# Substitutions in an antibody Fv modelled against a Dyadobacter DNA-binding protein

The target was a UPF0278-family DNA-binding protein from Dyadobacter, or possibly one domain of it.

Target sequence: MDQLDSFDRDIHSMTGFIENIENALALLSLDCNADPAVYAELVRNKMDYAGLLEDVKKKREAYIVSRQQNATGKATAATKKEYDRRNKAYLSTRSNYLKPGDN

Starting Fv, numbered sequentially along each chain: VH: EVQLVESGGGLIQPGGSLRLSCSASEFFSYIDQFTWVRQAPGKGLEWVSIIRPYGRTNYADSVKGRFSISRDDSRNTLYLQMNSLRAEDTAVYYCARLYISPEGSFLAGALDIWGQGTMVTVSS VL: QSALTQPPSASGSPGQSVTISCTGTRSDVGLGNSISWYQQHPGKAPKLIISEGSKRPSGVPARFSGSKSGNRASLTVSGLQTEDEADYYCSSSSLLLSKVVFGTGTKVTVL

Backbone model:
Amino acid sequence: MDQLDSFDRDIHSMTGFIENIENALALLSLDCNADPAVYAELVRNKMDYAGLLEDVKKKREAYIVSRQQNATGKATAATKKEYDRRNKAYLSTRSNYLKPGDN
Amino acid sequence: EVQLVESGGGLIQPGGSLRLSCSASEFFSYIDQFTWVRQAPGKGLEWVSIIRPYGRTNYADSVKGRFSISRDDSRNTLYLQMNSLRAEDTAVYYCARLYISPEGSFLAGALDIWGQGTMVTVSS
Amino acid sequence: QSALTQPPSASGSPGQSVTISCTGTRSDVGLGNSISWYQQHPGKAPKLIISEGSKRPSGVPARFSGSKSGNRASLTVSGLQTEDEADYYCSSSSLLLSKVVFGTGTKVTVL
């Protein structure tokens, strides 16, 4: 599983958790027999998942930036490797231009 | 698939301490929740503890104040520290993953992956 | 801590059906709680066989079915086979997800 897919799955799940908690809170606010401790715990759970959702979004963005920096670094290294390869071939060809055979 | 393996069980005298470990075969997700469930010989399943995101924990009344659940995400390992052990704590201890379906009855989960269990015997 | 009530035992002959009840309070079962069922053979870890009241995980035979009405959930094992002889537990997790409640357990015997 790609790391981005894992972040996206978790973000989707936490968004759904938050929505369902909001629905449950709405139902409990209409129930005159509801236990206030249950309501309070659901509010706490919503806050936890909202914070976790923001944390995962930040980690996902940091991962994307890091992945782009690594790809840029790899491209830079490949460009230098190609330059070095071409320069070596040029110098070898130039050396062969001189006529051997006196030896 | 994820696998859970418990270890750390053994024979201990009353008042002693043990730490149980539960190793996961794969990386913990941010939304994964874990439980400890125990079963005394010949008895039913009894929930012991849960650990949720941000380290929020809860315990059965019978172990509250004596047991402590924790997780180390860098090692993919769950722990149960058991202090002041009593004879009635004698049981097989299972770790299990609590799975919550994003599409179903949200906030209601099931224990979809269980370890094999580790035996704790508290006896003089 | 409360427990969900199950009959201590149930039995049937091969090919028959067995139904196990699981009863709790309104807060444990009746508020949209998810009910799950676990099968445990002697010396083995429990195995999830029904989640969310009626869903079967991959690899669980179709002869296992679950239902829920009010404060009561039921597990039915149809076409009973000898390997179905095991202990069965229901469980509820609440909207709080801060605890898990197990049933008292039912030993199913295949005659």

Every structure and effect on binding below was predicted by a model, so each is a plausible estimate and none is a measurement.

## Contacts across the CDR loops

The first mutant, heavy-chain Pro102Lys/Gly104Ser/Phe106Met, was disfavored by the calculation relative to the parent, meaning the best design so far. In the parent's CDR-H3, Pro102 rested on target Ser13, while Phe106 lay against target Asn20 and Gly104 grazed it. The mutant could not be placed reliably, so the cause remained unclear.

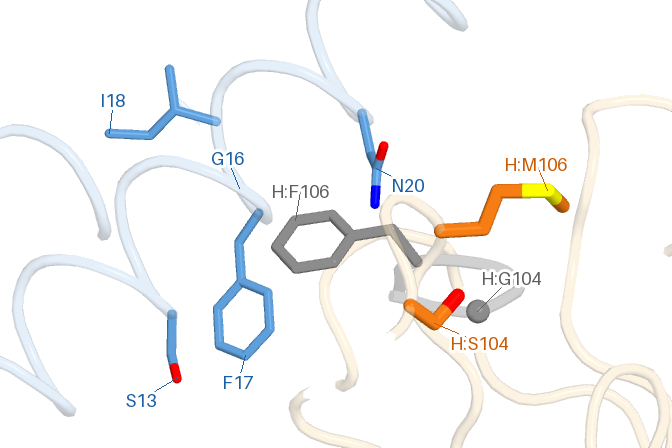
Heavy-chain Phe106Met/Gly104Ser near target Phe17 and Asn20, with old side chains gray, new ones orange and target residues blue. Dashes in these pictures mark polar contacts in a single prediction; only those that persist from model to model count as bonds in the text.

Heavy-chain Tyr30Leu with light-chain Arg26Ala/Ser98Arg left the computed outcome about the same. Tyr30 had packed against target Phe7 and Lys59, whereas leucine made only glancing contacts. Ala26 gave up the salt bridge to target Asp31, but Arg98 formed one with target Glu41, so losses and gains may have cancelled.

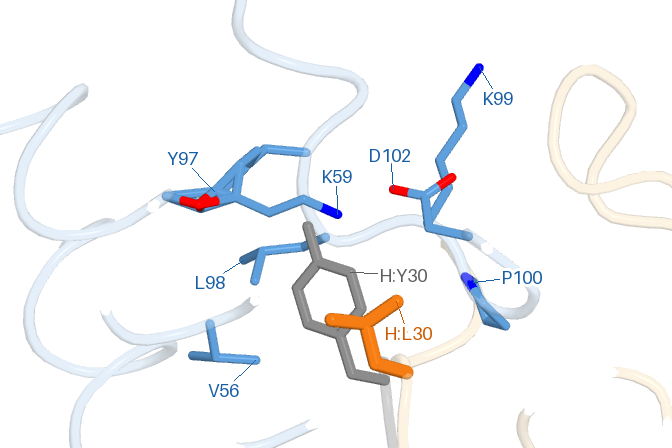
Heavy-chain Tyr30Leu near target Val56 and Lys59.

Heavy-chain Ser29Asn/Arg56Glu with light-chain Leu95Asn was computed to be unfavorable. Ser29 and Leu95 had been marginal contacts, but Arg56, in CDR-H2, had formed a salt bridge with target Asp48 and a hydrogen bond with Asn45. Glutamate might be repelled by Asp48, although no dependable model emerged to show this.

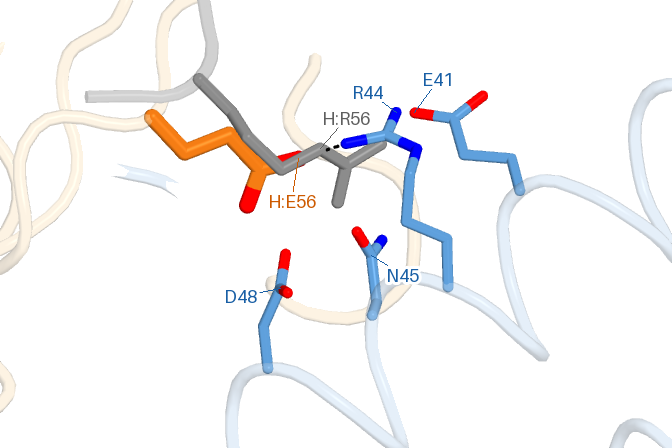
Heavy-chain Arg56Glu near target Glu41, Arg44, Asn45 and Asp48.

The calculation was largely indifferent to light-chain Leu96Phe. This CDR-L3 side chain moved from target Leu42 to Ala37, Val38 and Glu41, while its backbone kept a hydrogen bond to Asn45. The larger ring apparently traded one surface for another.

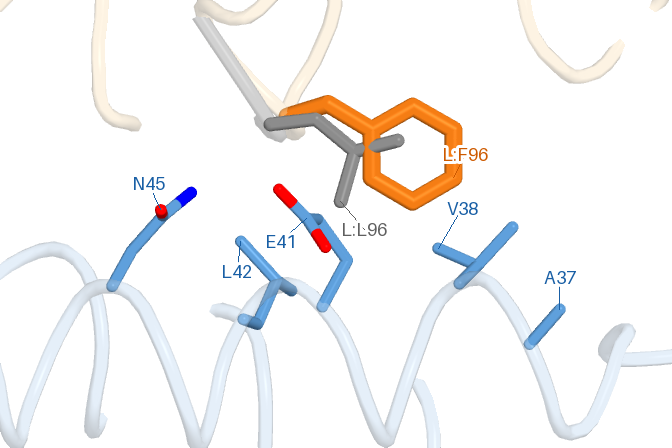
Light-chain Leu96Phe near target Val38, Glu41 and Leu42, with the parent superimposed on the new pose.

Heavy-chain Ile31Phe/Arg52Leu/Arg56Gln was disfavored by the calculation. In the parent, Ile31 lay against target Met14 and Phe17, and Arg52 bonded to Glu41 and Asn45. The mutant's position was uncertain, but removing two positive charges opposite Glu41 and Asp48 was a plausible liability.

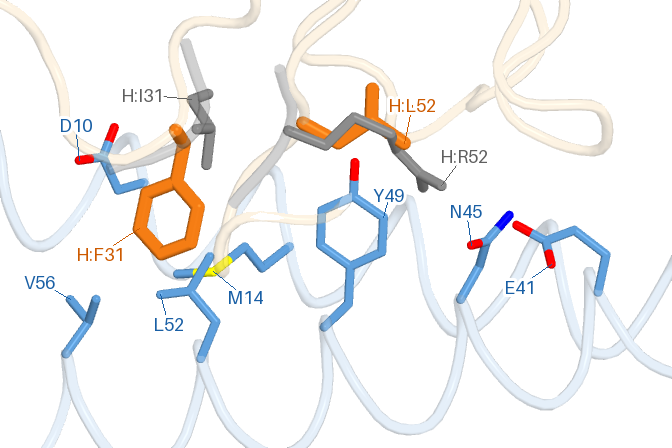
Heavy-chain Ile31Phe/Arg52Leu, superimposed on the parent's pose, near target Met14, Glu41 and Asn45.

For heavy-chain Tyr30Met/Gly104Val/Phe106Leu, the computed effect was unfavorable. The substitutions removed the rings that had met target Phe7, Lys59 and Asn20, and put a branched residue in place of a flexible glycine. Without a trustworthy structure, these effects could not be separated.

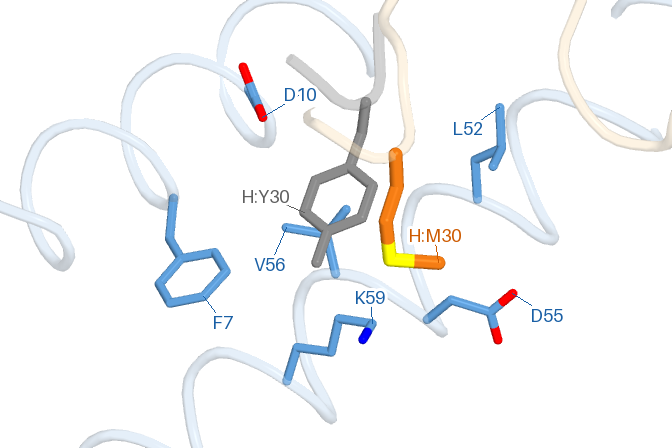
Heavy-chain Tyr30Met near target Phe7, Val56 and Lys59.

Heavy-chain Ile31Glu/Pro53Ala with light-chain Arg26Lys was computed to be roughly neutral. Lys26 preserved the salt bridge to target Asp31, but Glu31 only brushed target Arg9, and Ala53 lost proline's contact with Leu52. Because the Fv docked differently, the tie did not show that the old contacts were dispensable.

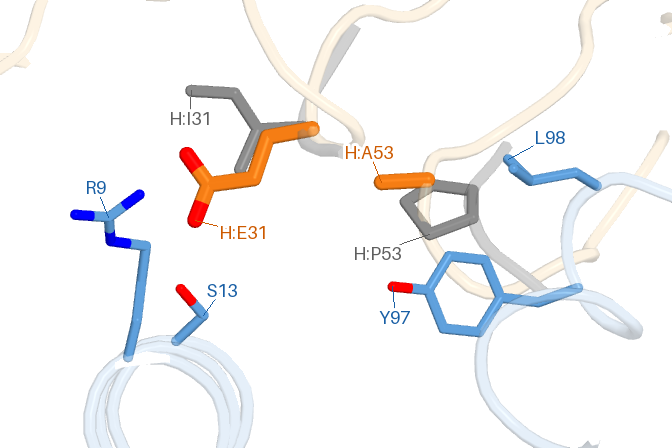
Heavy-chain Ile31Glu/Pro53Ala near target Arg9 and Ser13, with the parent superimposed on the new pose.

## CDR-H2 and the target helix around Asp48

Heavy-chain Pro53Val was strongly favored by the calculation and became the parent. Proline had touched target Leu52, and branched, nonpolar valine reached Tyr49 as well. The Fv also shifted, bringing heavy-chain Tyr30 and Ile31 to target Asp10 and Pro102 to Phe17, although light-chain Leu96 lost its hydrogen bond. The gain probably reflected both local packing and this repositioning.

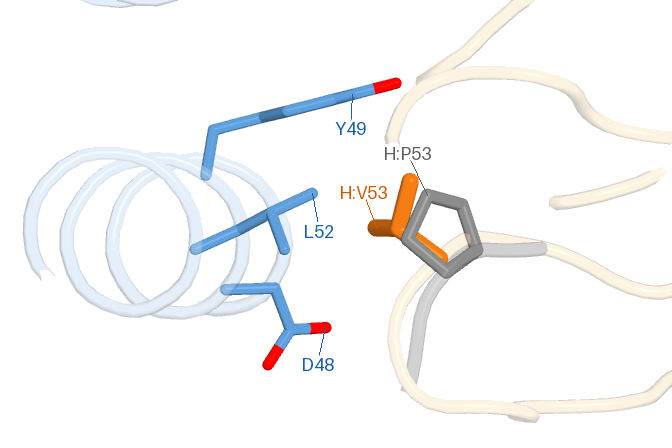
Heavy-chain Pro53Val near target Asp48, Tyr49 and Leu52.

Heavy-chain Arg52Lys/Tyr54Asn/Ser101Tyr was computed to be strongly unfavorable. Tyr54 had spanned target Asp48, Gly51 and Leu52 and hydrogen-bonded to Asp55, while Ser101 had skimmed Phe17 and Asn20. Asparagine may have been too short or the new tyrosine too bulky, but the model gave no credible arrangement to examine.

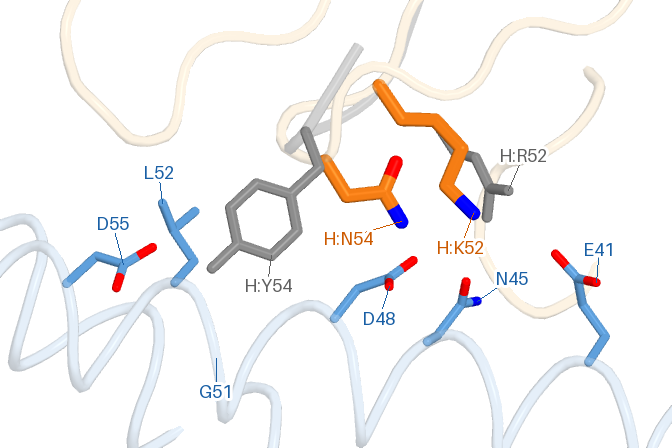
Heavy-chain Tyr54Asn/Arg52Lys, superimposed on the parent's pose, near target Glu41, Asp48 and Asp55.

Heavy-chain Arg52Lys/Tyr54Arg with light-chain Leu96Asp was favored by the calculation, and all three substitutions were carried forward. Lys52 kept arginine's bonds to target Glu41 and Asn45. Arg54 still lay along Asp48 and Gly51, and replaced tyrosine's hydrogen bond to Asp55 with a salt bridge. Light-chain Asp96 retained contact with Val38 and Leu42 and regained the backbone bond to Asn45, while heavy-chain Arg56 now also reached Glu41. Better charge pairing was a likely contributor, though no substitution was tested alone.

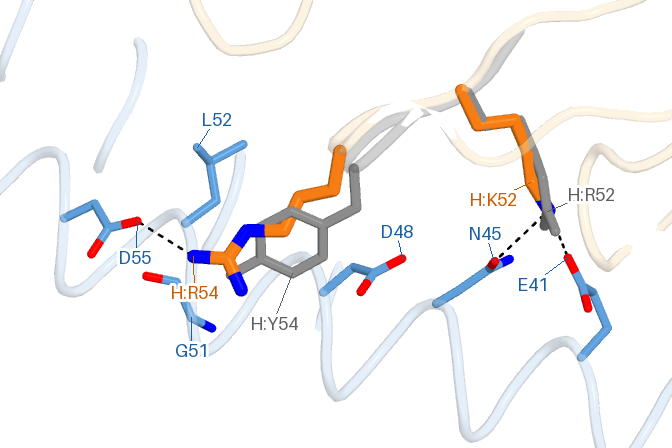
Heavy-chain Tyr54Arg/Arg52Lys near target Glu41, Asp48 and Asp55, with the parent superimposed on the new pose.

## CDR-L3, CDR-H3 and their neighbors in CDR-H2

The calculation strongly disfavored heavy-chain Tyr99Ile with light-chain Asp96Val/Ser98Ile. Ile99 gained contact with target Tyr97, Ile98 settled against Glu41, and Val96 covered the same residues as aspartate. However, target Asn45 lost its hydrogen bonds to light-chain position 96 and heavy-chain Arg56, and target Asn23 lost its bond to heavy-chain Ser105. Added nonpolar contact apparently did not compensate.

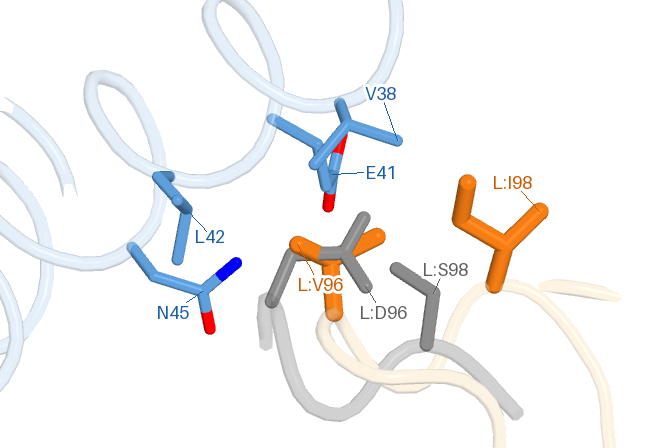
Light-chain Asp96Val/Ser98Ile near target Val38, Glu41, Leu42 and Asn45.

Heavy-chain Arg56Tyr/Arg97Gln/Ile100Tyr was computed to be markedly unfavorable. Arg97 had made no consistent contact, but Ile100 had leaned on target Phe17, and Arg56 had bridged Glu41 and Asp48. The mutant's placement was unresolved, and the loss of those salt bridges was one possible explanation.

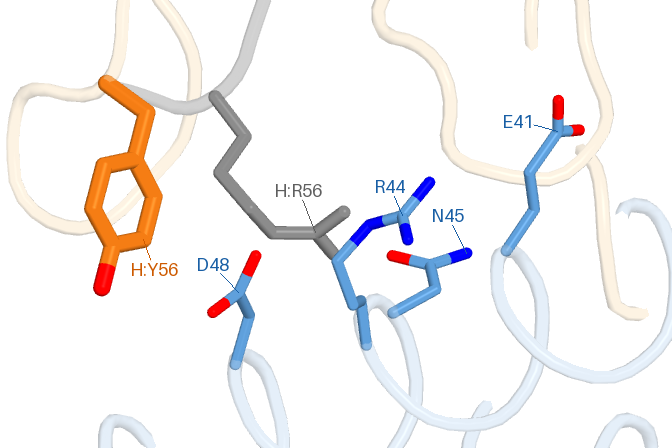
Heavy-chain Arg56Tyr near target Glu41, Arg44 and Asp48.

Heavy-chain Arg97His with light-chain Asp96Ile/Ser98Asp was disfavored by the calculation. Neither His97 nor Asp98 engaged the target. Ile96 lacked the backbone bond to target Asn45, and heavy-chain Lys52 lost its salt bridge to Glu41. An acid at position 98, which had grazed Glu41, may have disturbed this polar network.

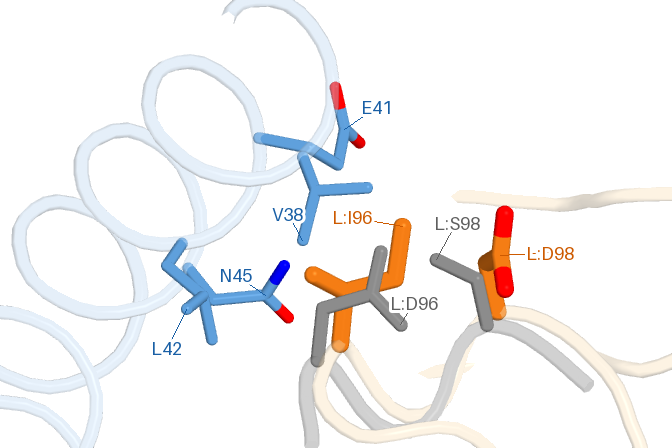
Light-chain Asp96Ile/Ser98Asp near target Glu41, Leu42 and Asn45.

The computed effect of heavy-chain Tyr99Ser/Pro102Ile/Phe106Trp was unfavorable. Position 99 stayed clear of the target, and Ile102 extended proline's contacts to target His12, Gly16 and Asn20. Trp106 kept Ala24 and Leu27 but lost Asn20 and Asn23, and heavy-chain Ser105 also let go of Asn23. The larger side chains may have displaced the loop.

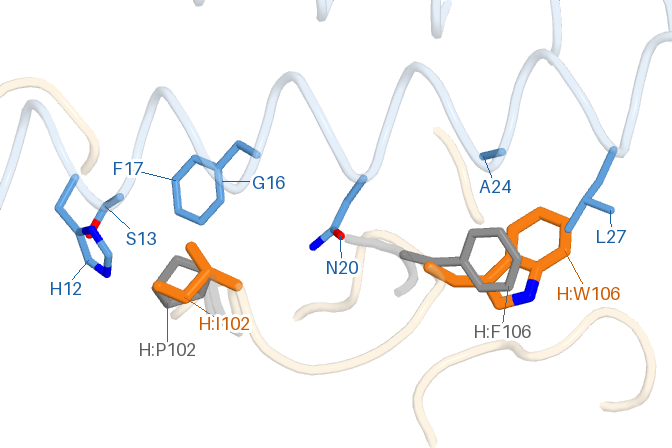
Heavy-chain Pro102Ile/Phe106Trp near target Ser13, Phe17, Ala24 and Leu27.

Heavy-chain Val53Pro/Ser105Pro/Phe106Leu was computed to be favorable and became the parent. The restored Pro53 touched target Tyr49 but not Leu52. Pro105 kept the backbone bond to Asn23 and may have stiffened the loop, while Leu106 stayed against Asn23 and Ala24 but gave up Asn20 and Leu27. Local contacts thus did not explain the gain. It may have come from a shift that moved heavy-chain Tyr30 from target Val56 and Lys59 onto Asp10 and Met14.

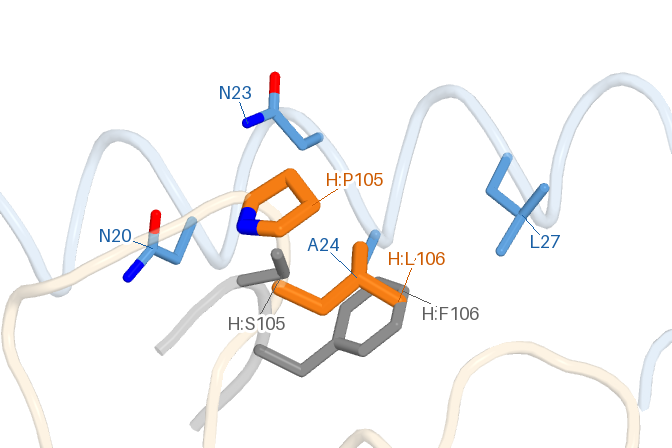
Heavy-chain Phe106Leu/Ser105Pro near target Asn20, Asn23, Ala24 and Leu27.

On this parent, heavy-chain Pro53Val was disfavored by the calculation. Valine again reached both target Tyr49 and Leu52, but the Fv moved and heavy-chain Tyr30 lost Asp10 and Met14. The same local contacts had accompanied a large gain earlier, suggesting that this position acted partly by setting the orientation of the whole Fv.

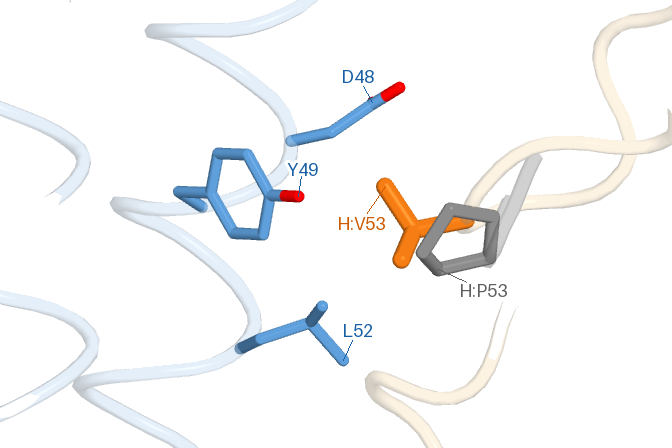
Heavy-chain Pro53Val near target Tyr49 and Leu52, with the parent superimposed on the new pose.

## The interface as a whole

The best design carried heavy-chain Arg52Lys/Tyr54Arg/Ser105Pro/Phe106Leu and light-chain Leu96Asp. The calculation strongly favored it over the starting Fv, and its interface was predicted with confidence.

Its sequence was: VH: EVQLVESGGGLIQPGGSLRLSCSASEFFSYIDQFTWVRQAPGKGLEWVSIIKPRGRTNYADSVKGRFSISRDDSRNTLYLQMNSLRAEDTAVYYCARLYISPEGPLLAGALDIWGQGTMVTVSS VL: QSALTQPPSASGSPGQSVTISCTGTRSDVGLGNSISWYQQHPGKAPKLIISEGSKRPSGVPARFSGSKSGNRASLTVSGLQTEDEADYYCSSSSLDLSKVVFGTGTKVTVL

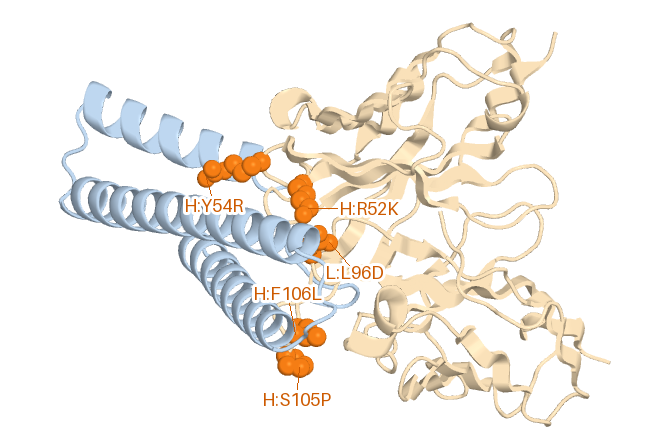
The final complex, with the target pale blue, the Fv pale orange and side chains that differ from the start as orange spheres.

The predictions favored long, positive side chains at heavy-chain positions 52, 54 and 56, facing target Glu41, Asp48 and Asp55. They also favored keeping hydrogen bonds to target Asn45, including one from the backbone of light-chain Asp96. At the edge, light-chain Arg26 paired with target Asp31, as lysine also could.

Nonpolar contact came from heavy-chain Ile31, Ile100, Pro102 and Leu107 around target Phe17, and from Leu106 on Ala24. Heavy-chain Tyr30 both packed against target Met14 and hydrogen-bonded to Asp10, while the CDR-H3 backbone bonded to Asn20 and Asn23. Target Tyr49 suited a small nonpolar residue at heavy-chain position 53, with the choice of proline or valine depending on the other substitutions.

The predictions argued against replacing heavy-chain Arg56, enlarging CDR-H3 side chains, or adding nonpolar contact at the expense of the bonds to target Asn23 and Asn45. These cautions came from mutants with several substitutions, so none was established for a single residue.